# Reading the interface between an antibody Fv and a Meloidogyne NADAR protein

The starting design is an antibody Fv that sits, mainly through its heavy chain, against helices and loops of a NADAR domain-containing protein from Meloidogyne. All structures and binding effects here are computed, and none is measured.

Target, possibly one domain of the protein: MIPFYSTTKEYFQFSNFHLVKFNIEGKVYLSTENYYQSSKAEFFNATNEIIAKISNEKPPIAKSLAHQIEINSPLTKIIDWQAVKVNIMKKGLEAKFSQNHELLNLLLLRRIKLLWKPRHQIPSGRWS

Starting design: VH: EVQLVESGGGLVQPGGSLRLSCAASGYTSRFRFINWVRQAPGKGLEWMGWIFPASDFPIYADSVKGRFTFSLDTSKSTAYLQMNSLRAEDTAVYYCARSDGESPMEYWGQGTLVTVSS VL: DIQMTQSPSSLSASVGDRVTITCKASQNINSYLAWYQQKPGKAPKALIYSASTLQSGVPYRFSGSGSGTDFTLTISSLQPEDFATYYCQQYYSSLPTFGQGTKVEIK

Predicted structure:
Amino acid sequence: MIPFYSTTKEYFQFSNFHLVKFNIEGKVYLSTENYYQSSKAEFFNATNEIIAKISNEKPPIAKSLAHQIEINSPLTKIIDWQAVKVNIMKKGLEAKFSQNHELLNLLLLRRIKLLWKPRHQIPSGRWS
Amino acid sequence: EVQLVESGGGLVQPGGSLRLSCAASGYTSRFRFINWVRQAPGKGLEWMGWIFPASDFPIYADSVKGRFTFSLDTSKSTAYLQMNSLRAEDTAVYYCARSDGESPMEYWGQGTLVTVSS
Amino acid sequence: DIQMTQSPSSLSASVGDRVTITCKASQNINSYLAWYQQKPGKAPKALIYSASTLQSGVPYRFSGSGSGTDFTLTISSLQPEDFATYYCQQYYSSLPTFGQGTKVEIK
């Protein structure tokens, strides 16, 4: 799996902030970030109004809004969130790529490029 | 209207297993949390755990951890409770309860009875 | 775990009485407290969340108050359909816990 965070211009489509629609359980999301941050707000018991706002905001604003909810929550719940959040990101990414075949094709192309490139000067296996 | 229906309860011997279902209908969005709550005869309510649909991640109460497993089938709008290594003290009415807002357990099913007896 | 202690465990009252039930948390839960009503042989019914917010369809004779560790459910004028067991429940942590219940019986 390609590690993914807002980094390279070459594969901007893999950024969680990239706007591309996908559906999870009958609801449409604008980006992986909007899905993640709205699910975070759900976990921390935010109002439906705030969750709807986070779902439709620009990804950096959605992140900031959900962060404010988190820091006002009990420490034990913040700790439990650390275990829960991984599957939320996985579910969002799976929906994004399975429902947008152009992005899936780019992901497969990137895997081919990674298999052909040396990692470091240290041999780590065969080149394919 | 949102409706929750538990099923799968019955009589089972100690050490046995049973799977309960909680089917949901009448909703337009996903659950935030799906809770399992049980009530032994003449006793109060005991929270057993929840599963968070956005992550499919369960959290269990200590009393059932390791013996009970929560899961979801979102295509059927159904949550499952797998109970293994059942004991007499697991005899109870089992409820599912959900939230789609700030209220933690707004909607409740009518419950299904599990009796663990020799 | 956050323990929730209700008082009294039971009470007897007449129709028209003002009934007060208290719930004490073992630590600060802000206002993350809910109240439920349960009649014999029936599922619990949500009454109040966020300590004082009435669920839709719940009669206005029910009210909730408190924050922090001390919470109160009040029935301003008890009706025949209000004889039931009442539970408080915290949802401040990710491990919700119920109080032991308060049975309200006809005098």

HC and LC mark the binder's heavy and light chains, each numbered sequentially rather than by an antibody scheme.

HC Phe33, Trp50 and Phe52 gather around target Phe43, while HC Arg30 and Arg32 reach target Glu42. The CDR-H2 backbone hydrogen-bonds to target Tyr35, Asn87 and Lys91, and HC Asp56 forms a salt bridge with that lysine. LC Tyr92 rests on target Pro74, and LC Ser94 hydrogen-bonds to target Asp80.

## HC R30E and HC G101L

The first candidate replaces HC Arg30, which lies against target Glu25 and pairs with Glu42, and HC Gly101, which grazes target Asn48. The complex is predicted to be far looser than with the starting design, and no reliable pose emerges. Charge repulsion is plausible, but the two mutations cannot be separated.

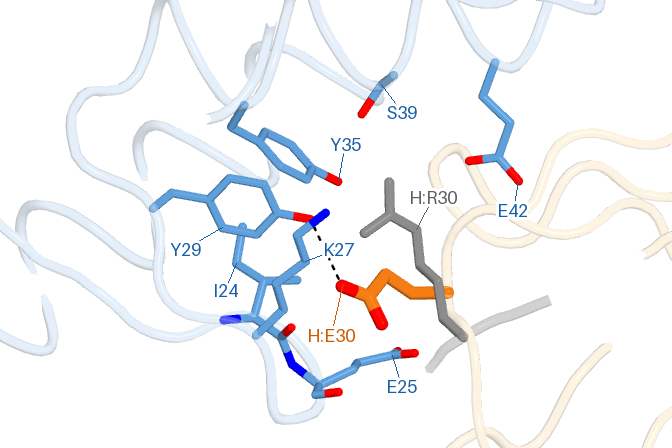
HC R30E near target Glu25, Tyr35 and Glu42, with the old side chain gray, the new one orange and target residues blue. Here and below, any dashes link polar atoms that lie close in one sampled model; the description keeps to bonds found in a majority of the models.

## HC R32L

HC Arg32 leans on target Glu42 and hydrogen-bonds to Asn48 and the Ala46 backbone. In the prediction, R32L renders the binder much less sticky, with no settled placement. Leucine's side chain cannot make those hydrogen bonds, which probably explains the loss.

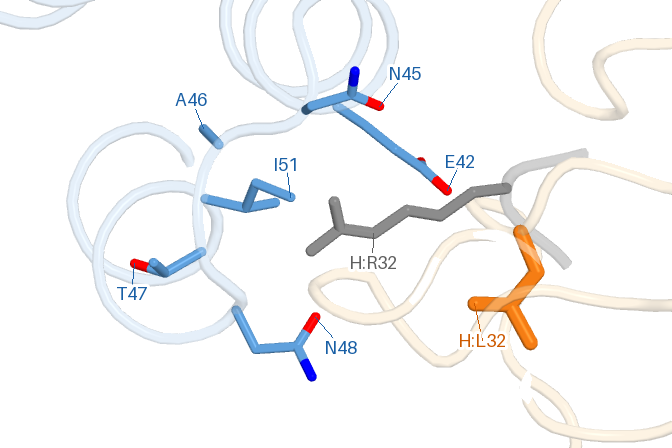
HC R32L beside target Glu42, Ala46 and Asn48.

## LC Y91S

LC Tyr91 only brushes target Asn45 and Lys77. If Y91S is introduced, binding is expected to weaken. Serine keeps no lasting contact, so the ring may fill useful space or support CDR-L3.

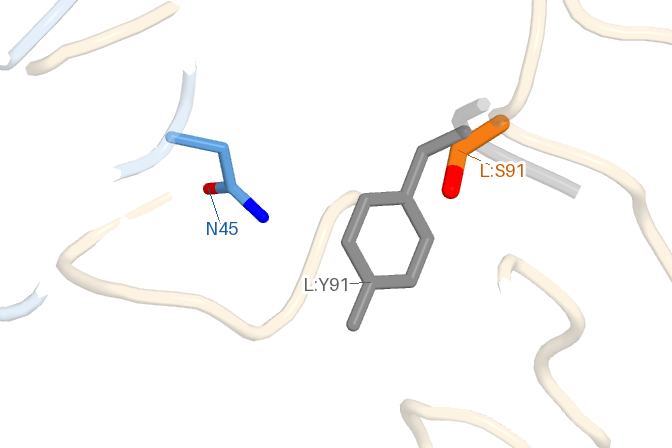
LC Y91S beside target Asn45.

## HC F33I and HC S55L

HC Phe33 meets target Phe43, while HC Ser55 touches target Ile88 and bonds through its backbone to Asn87. The candidate carrying F33I and S55L is predicted to bind far worse. Its pose is uncertain, and either lost aromatic packing or crowding by leucine could contribute.

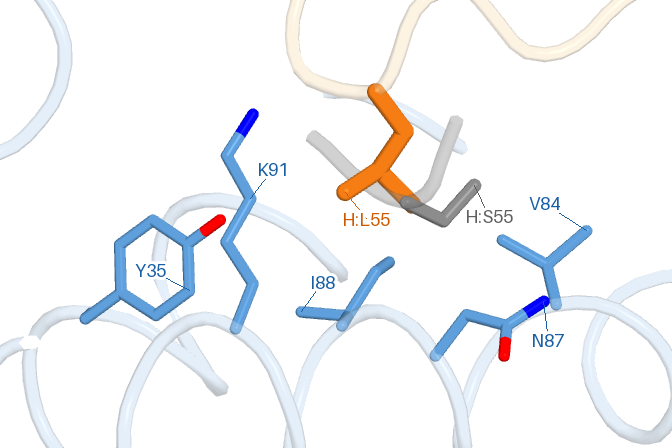
HC S55L among target Val84, Asn87 and Ile88.

## HC E102L

HC Glu102, in CDR-H3, lies against target Thr47. The E102L candidate is expected to show much weaker binding than the starting design. It has no dependable pose; perhaps this polar target loop is a poor setting for leucine.

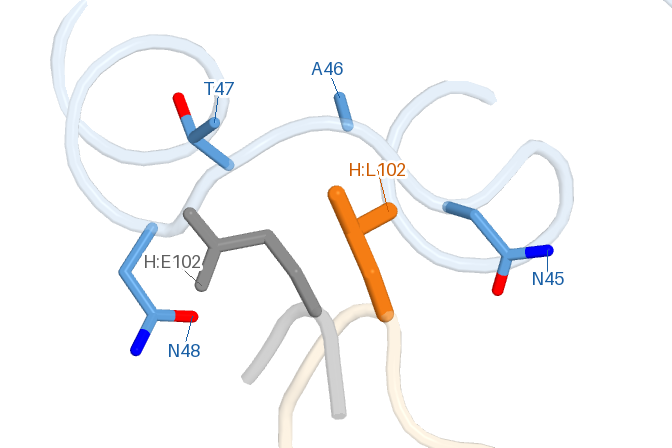
HC E102L near target Thr47 and Asn48.

## HC R30L

Leucine replaces the CDR-H1 arginine that engages target Glu25 and Glu42. The modelled complex is looser than with the starting design. HC Leu30 makes no persistent contact, suggesting that this acidic patch wants a long, positive side chain.

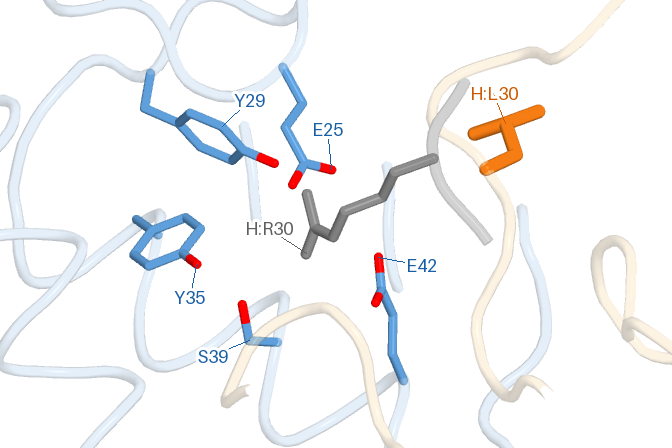
HC R30L near target Glu25, Tyr35 and Glu42.

## HC R30L and HC E102H

This candidate again removes the salt bridge to target Glu42 and also swaps the glutamate against target Thr47 for histidine. Together, the mutations make the binder less sticky than the starting design in the prediction. HC Leu30 stays disengaged, while HC His102 keeps the Thr47 contact. Since R30L alone fares similarly, histidine seems better tolerated than leucine at HC 102.

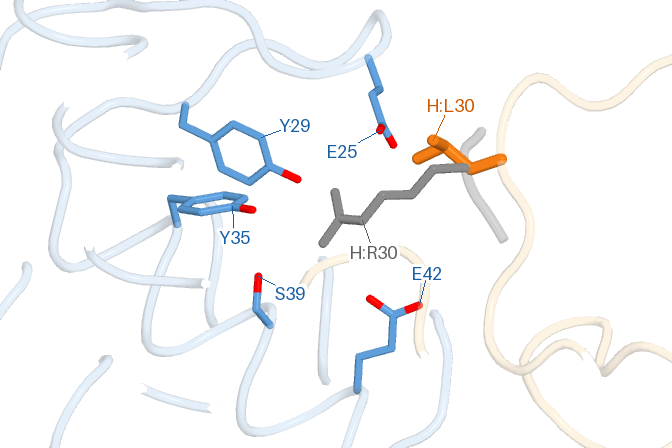
HC R30L in the double mutant, with target Glu25 and Glu42.

## HC F52I

HC Phe52 nestles among target Glu42, Phe43, Val84 and Ile88. If it becomes isoleucine, predicted binding weakens sharply. The Fv cannot be placed with confidence, probably because a smaller, branched side chain fails to span this largely hydrophobic patch.

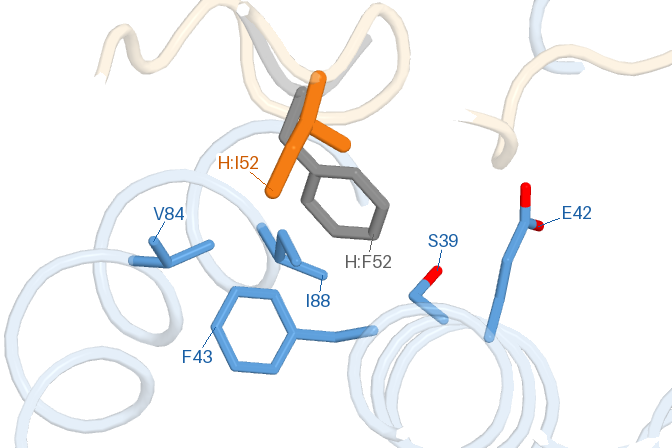
HC F52I among target Glu42, Phe43, Val84 and Ile88.

## HC F57D

HC Phe57, in CDR-H2, covers target Ala83 and Val84. With F57D, the computed verdict is better binding, and this becomes the best design so far. HC Asp57 touches target Val84 and hydrogen-bonds to Asn87, while HC Ser55 loses its backbone bond to that asparagine. The new side-chain bond may more than repay the loss.

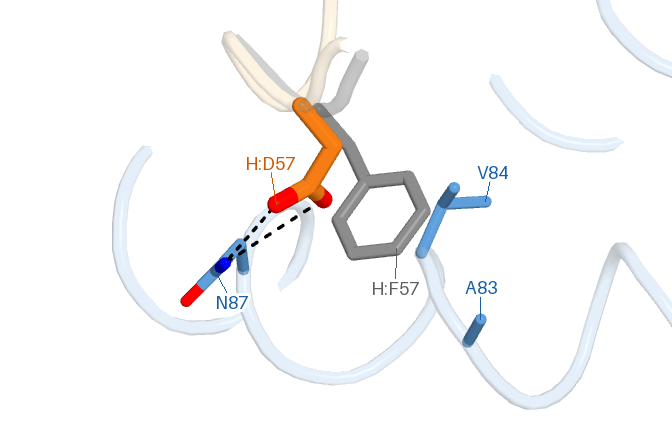
HC F57D beside target Ala83, Val84 and Asn87.

## HC D57P

Proline replaces the new aspartate against target Val84 and Asn87. This candidate is expected to bind far more weakly than the best design so far. No clear pose remains; proline cannot supply the side-chain hydrogen bond and may distort the loop.

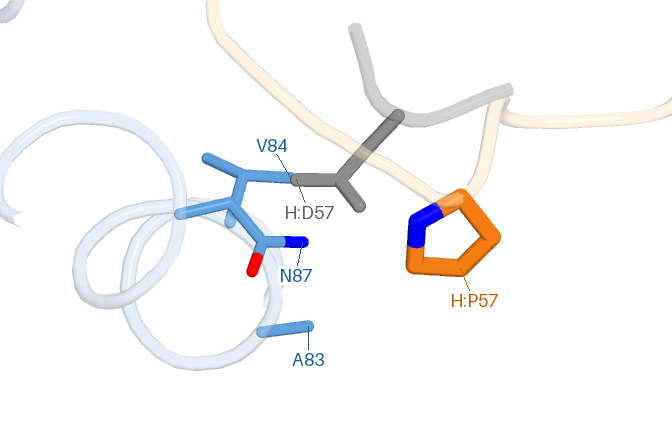
HC D57P beside target Ala83, Val84 and Asn87.

## HC F33I

Here F33I comes alone, removing the CDR-H1 ring that meets target Phe43. The complex is predicted to be far looser than with the best design so far. Its geometry is unresolved, but isoleucine is probably a poor substitute for a flat aromatic face.

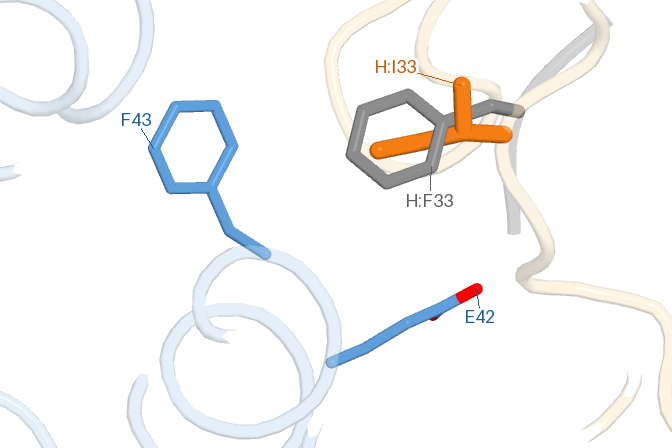
HC F33I beside target Glu42 and Phe43.

## HC S55T

HC Ser55 now tucks against target Val84, Asn87 and Ile88. As modelled, S55T makes the binder much less sticky and leaves no trustworthy pose. The site may lack room for even an extra methyl group, consistent with the candidate containing S55L.

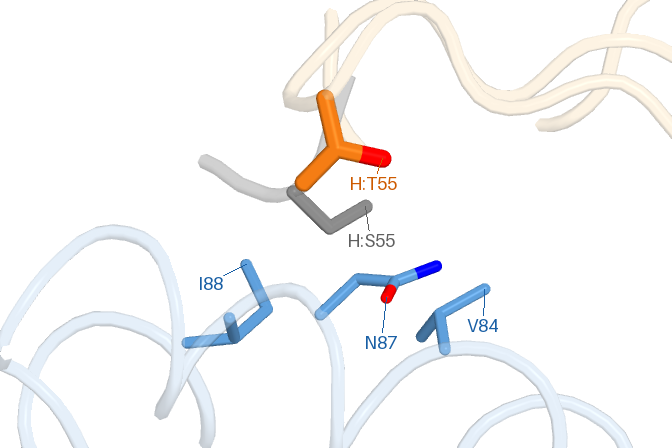
HC S55T among target Val84, Asn87 and Ile88.

## HC F33E

If glutamate replaces HC Phe33 against target Phe43, binding is predicted to weaken greatly. No convincing pose forms. The likely cost is losing the ring while placing a charge beside a hydrophobic surface and target Glu42.

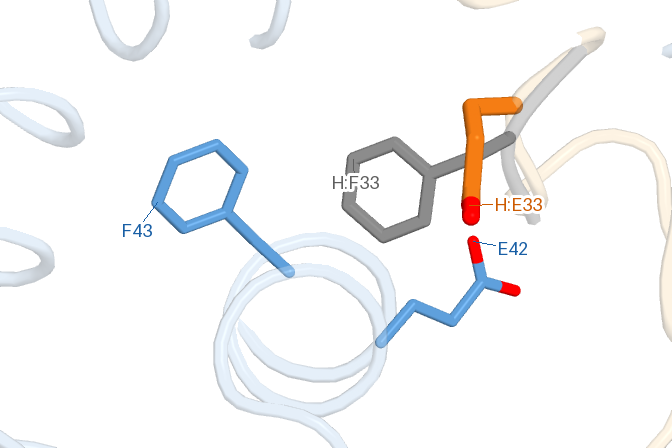
HC F33E laid onto the earlier design's pose, beside target Glu42 and Phe43.

## HC I59Y

HC Ile59 touches target Asp80 in the starting design but has no stable contact in the best design so far. The I59Y candidate is expected to show stronger binding, and the mutation is carried forward with F57D. HC Tyr59 rests against target Asp80, presumably because its longer side chain closes the gap.

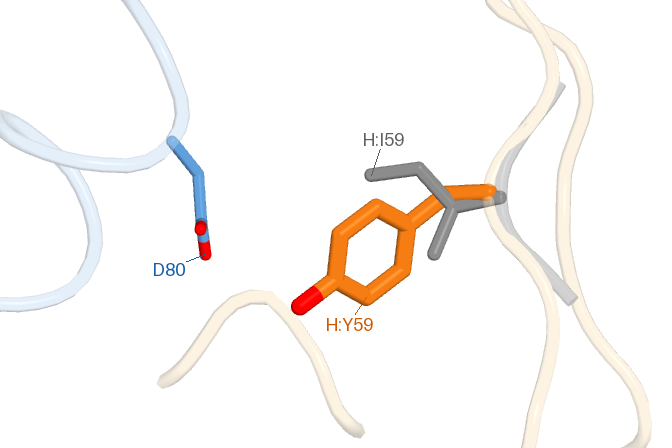
HC I59Y beside target Asp80.

## HC F33M

Methionine now takes the place of HC Phe33 against target Phe43. The computed complex is far looser than with the best design so far. HC Met33 still touches Phe43, and LC Tyr32 picks up target Pro74, but HC Glu102 leaves target Thr47. These shifts hardly explain so large a loss, though with F33I and F33E the result suggests that the ring itself matters.

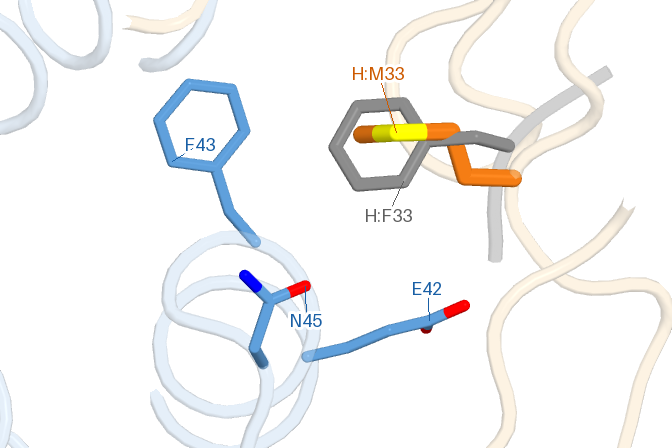
HC F33M near target Glu42, Phe43 and Asn45.

## HC G101K and LC Y91R

HC Gly101 skims target Asn48, and LC Tyr91 lightly touches target Asn45 and Lys77. With both made positive, the prediction is far worse binding, without a well-defined pose. Both candidates that replace HC Gly101 fare badly, so CDR-H3 may need glycine, although neither isolates that mutation.

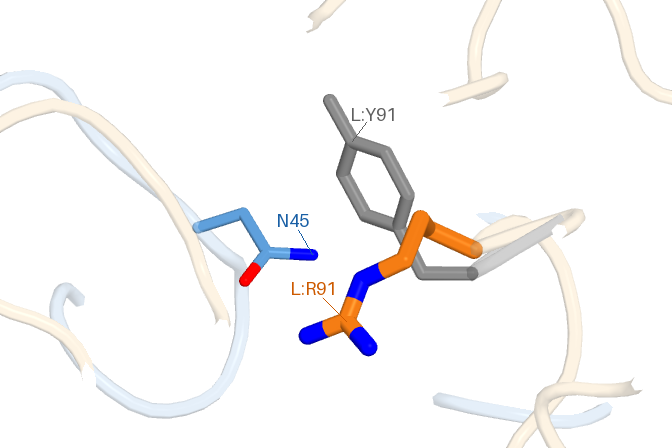
LC Y91R laid onto the earlier design's pose, beside target Asn45.

## LC Y91W and LC L95R

Both mutations lie in CDR-L3, where LC Tyr91 grazes target Asn45 and Lys77 and LC Leu95 has no consistent target contact. Together they render the binder stickier in the prediction, and both are kept. LC Trp91 lies against target Asn45 and hydrogen-bonds to it through its own backbone, while LC Arg95 finds no regular partner on the target. HC Tyr59 gains a hydrogen bond to target Asp80, and HC Glu102 gains one to the target's Asn48 backbone. The loops may be seating better, but neither mutation can take sole credit.

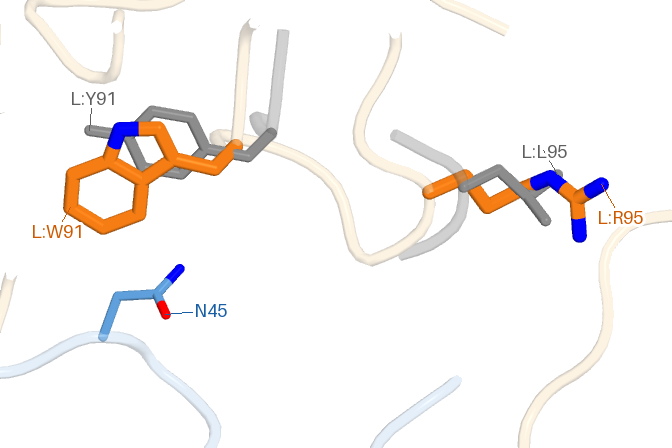
LC Y91W and LC L95R, with target Asn45.

## HC F57D, HC I59Y, LC Y91W and LC L95R together

The best design overall carries these four mutations and is predicted to bind far better than the starting design, with a confidently modelled interface.

Final design: VH: EVQLVESGGGLVQPGGSLRLSCAASGYTSRFRFINWVRQAPGKGLEWMGWIFPASDDPYYADSVKGRFTFSLDTSKSTAYLQMNSLRAEDTAVYYCARSDGESPMEYWGQGTLVTVSS VL: DIQMTQSPSSLSASVGDRVTITCKASQNINSYLAWYQQKPGKAPKALIYSASTLQSGVPYRFSGSGSGTDFTLTISSLQPEDFATYYCQQWYSSRPTFGQGTKVEIK

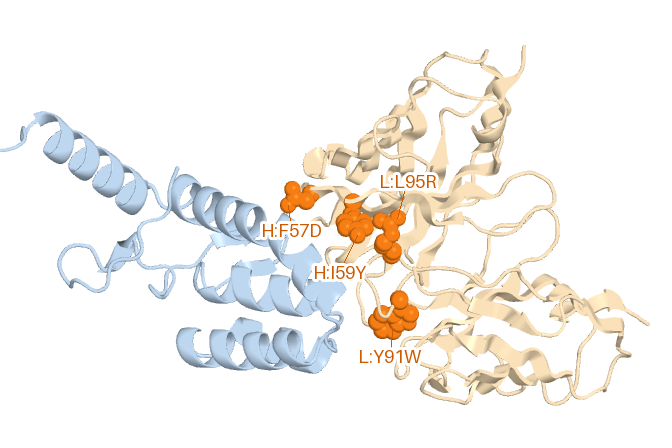
The whole final complex, with the target pale blue, the binder pale orange and side chains that differ from the start as orange spheres.

## What this target wants

The predictions favor an aromatic core around target Phe43, with phenylalanine at HC 33 and 52, flanked by arginines at HC 30 and 32 for the target's Glu25, Glu42 and Asn48. HC Trp50 and Asp56 also hold their contacts, though neither is tested.

Along the target surface from Asp80 to Ile88, they favor a small serine at HC 55, a hydrogen-bonding aspartate at HC 57 and tyrosine's reach at HC 59. Near target Asn45 and Thr47, they lean toward a polar residue at HC 102 and a large aromatic at LC 91, with tryptophan tested only alongside LC Arg95.

They argue against aliphatic or charged replacements for the core rings, removing the CDR-H1 arginines, extra bulk at HC 55, proline at HC 57, leucine at HC 102 and, less certainly, replacing HC Gly101.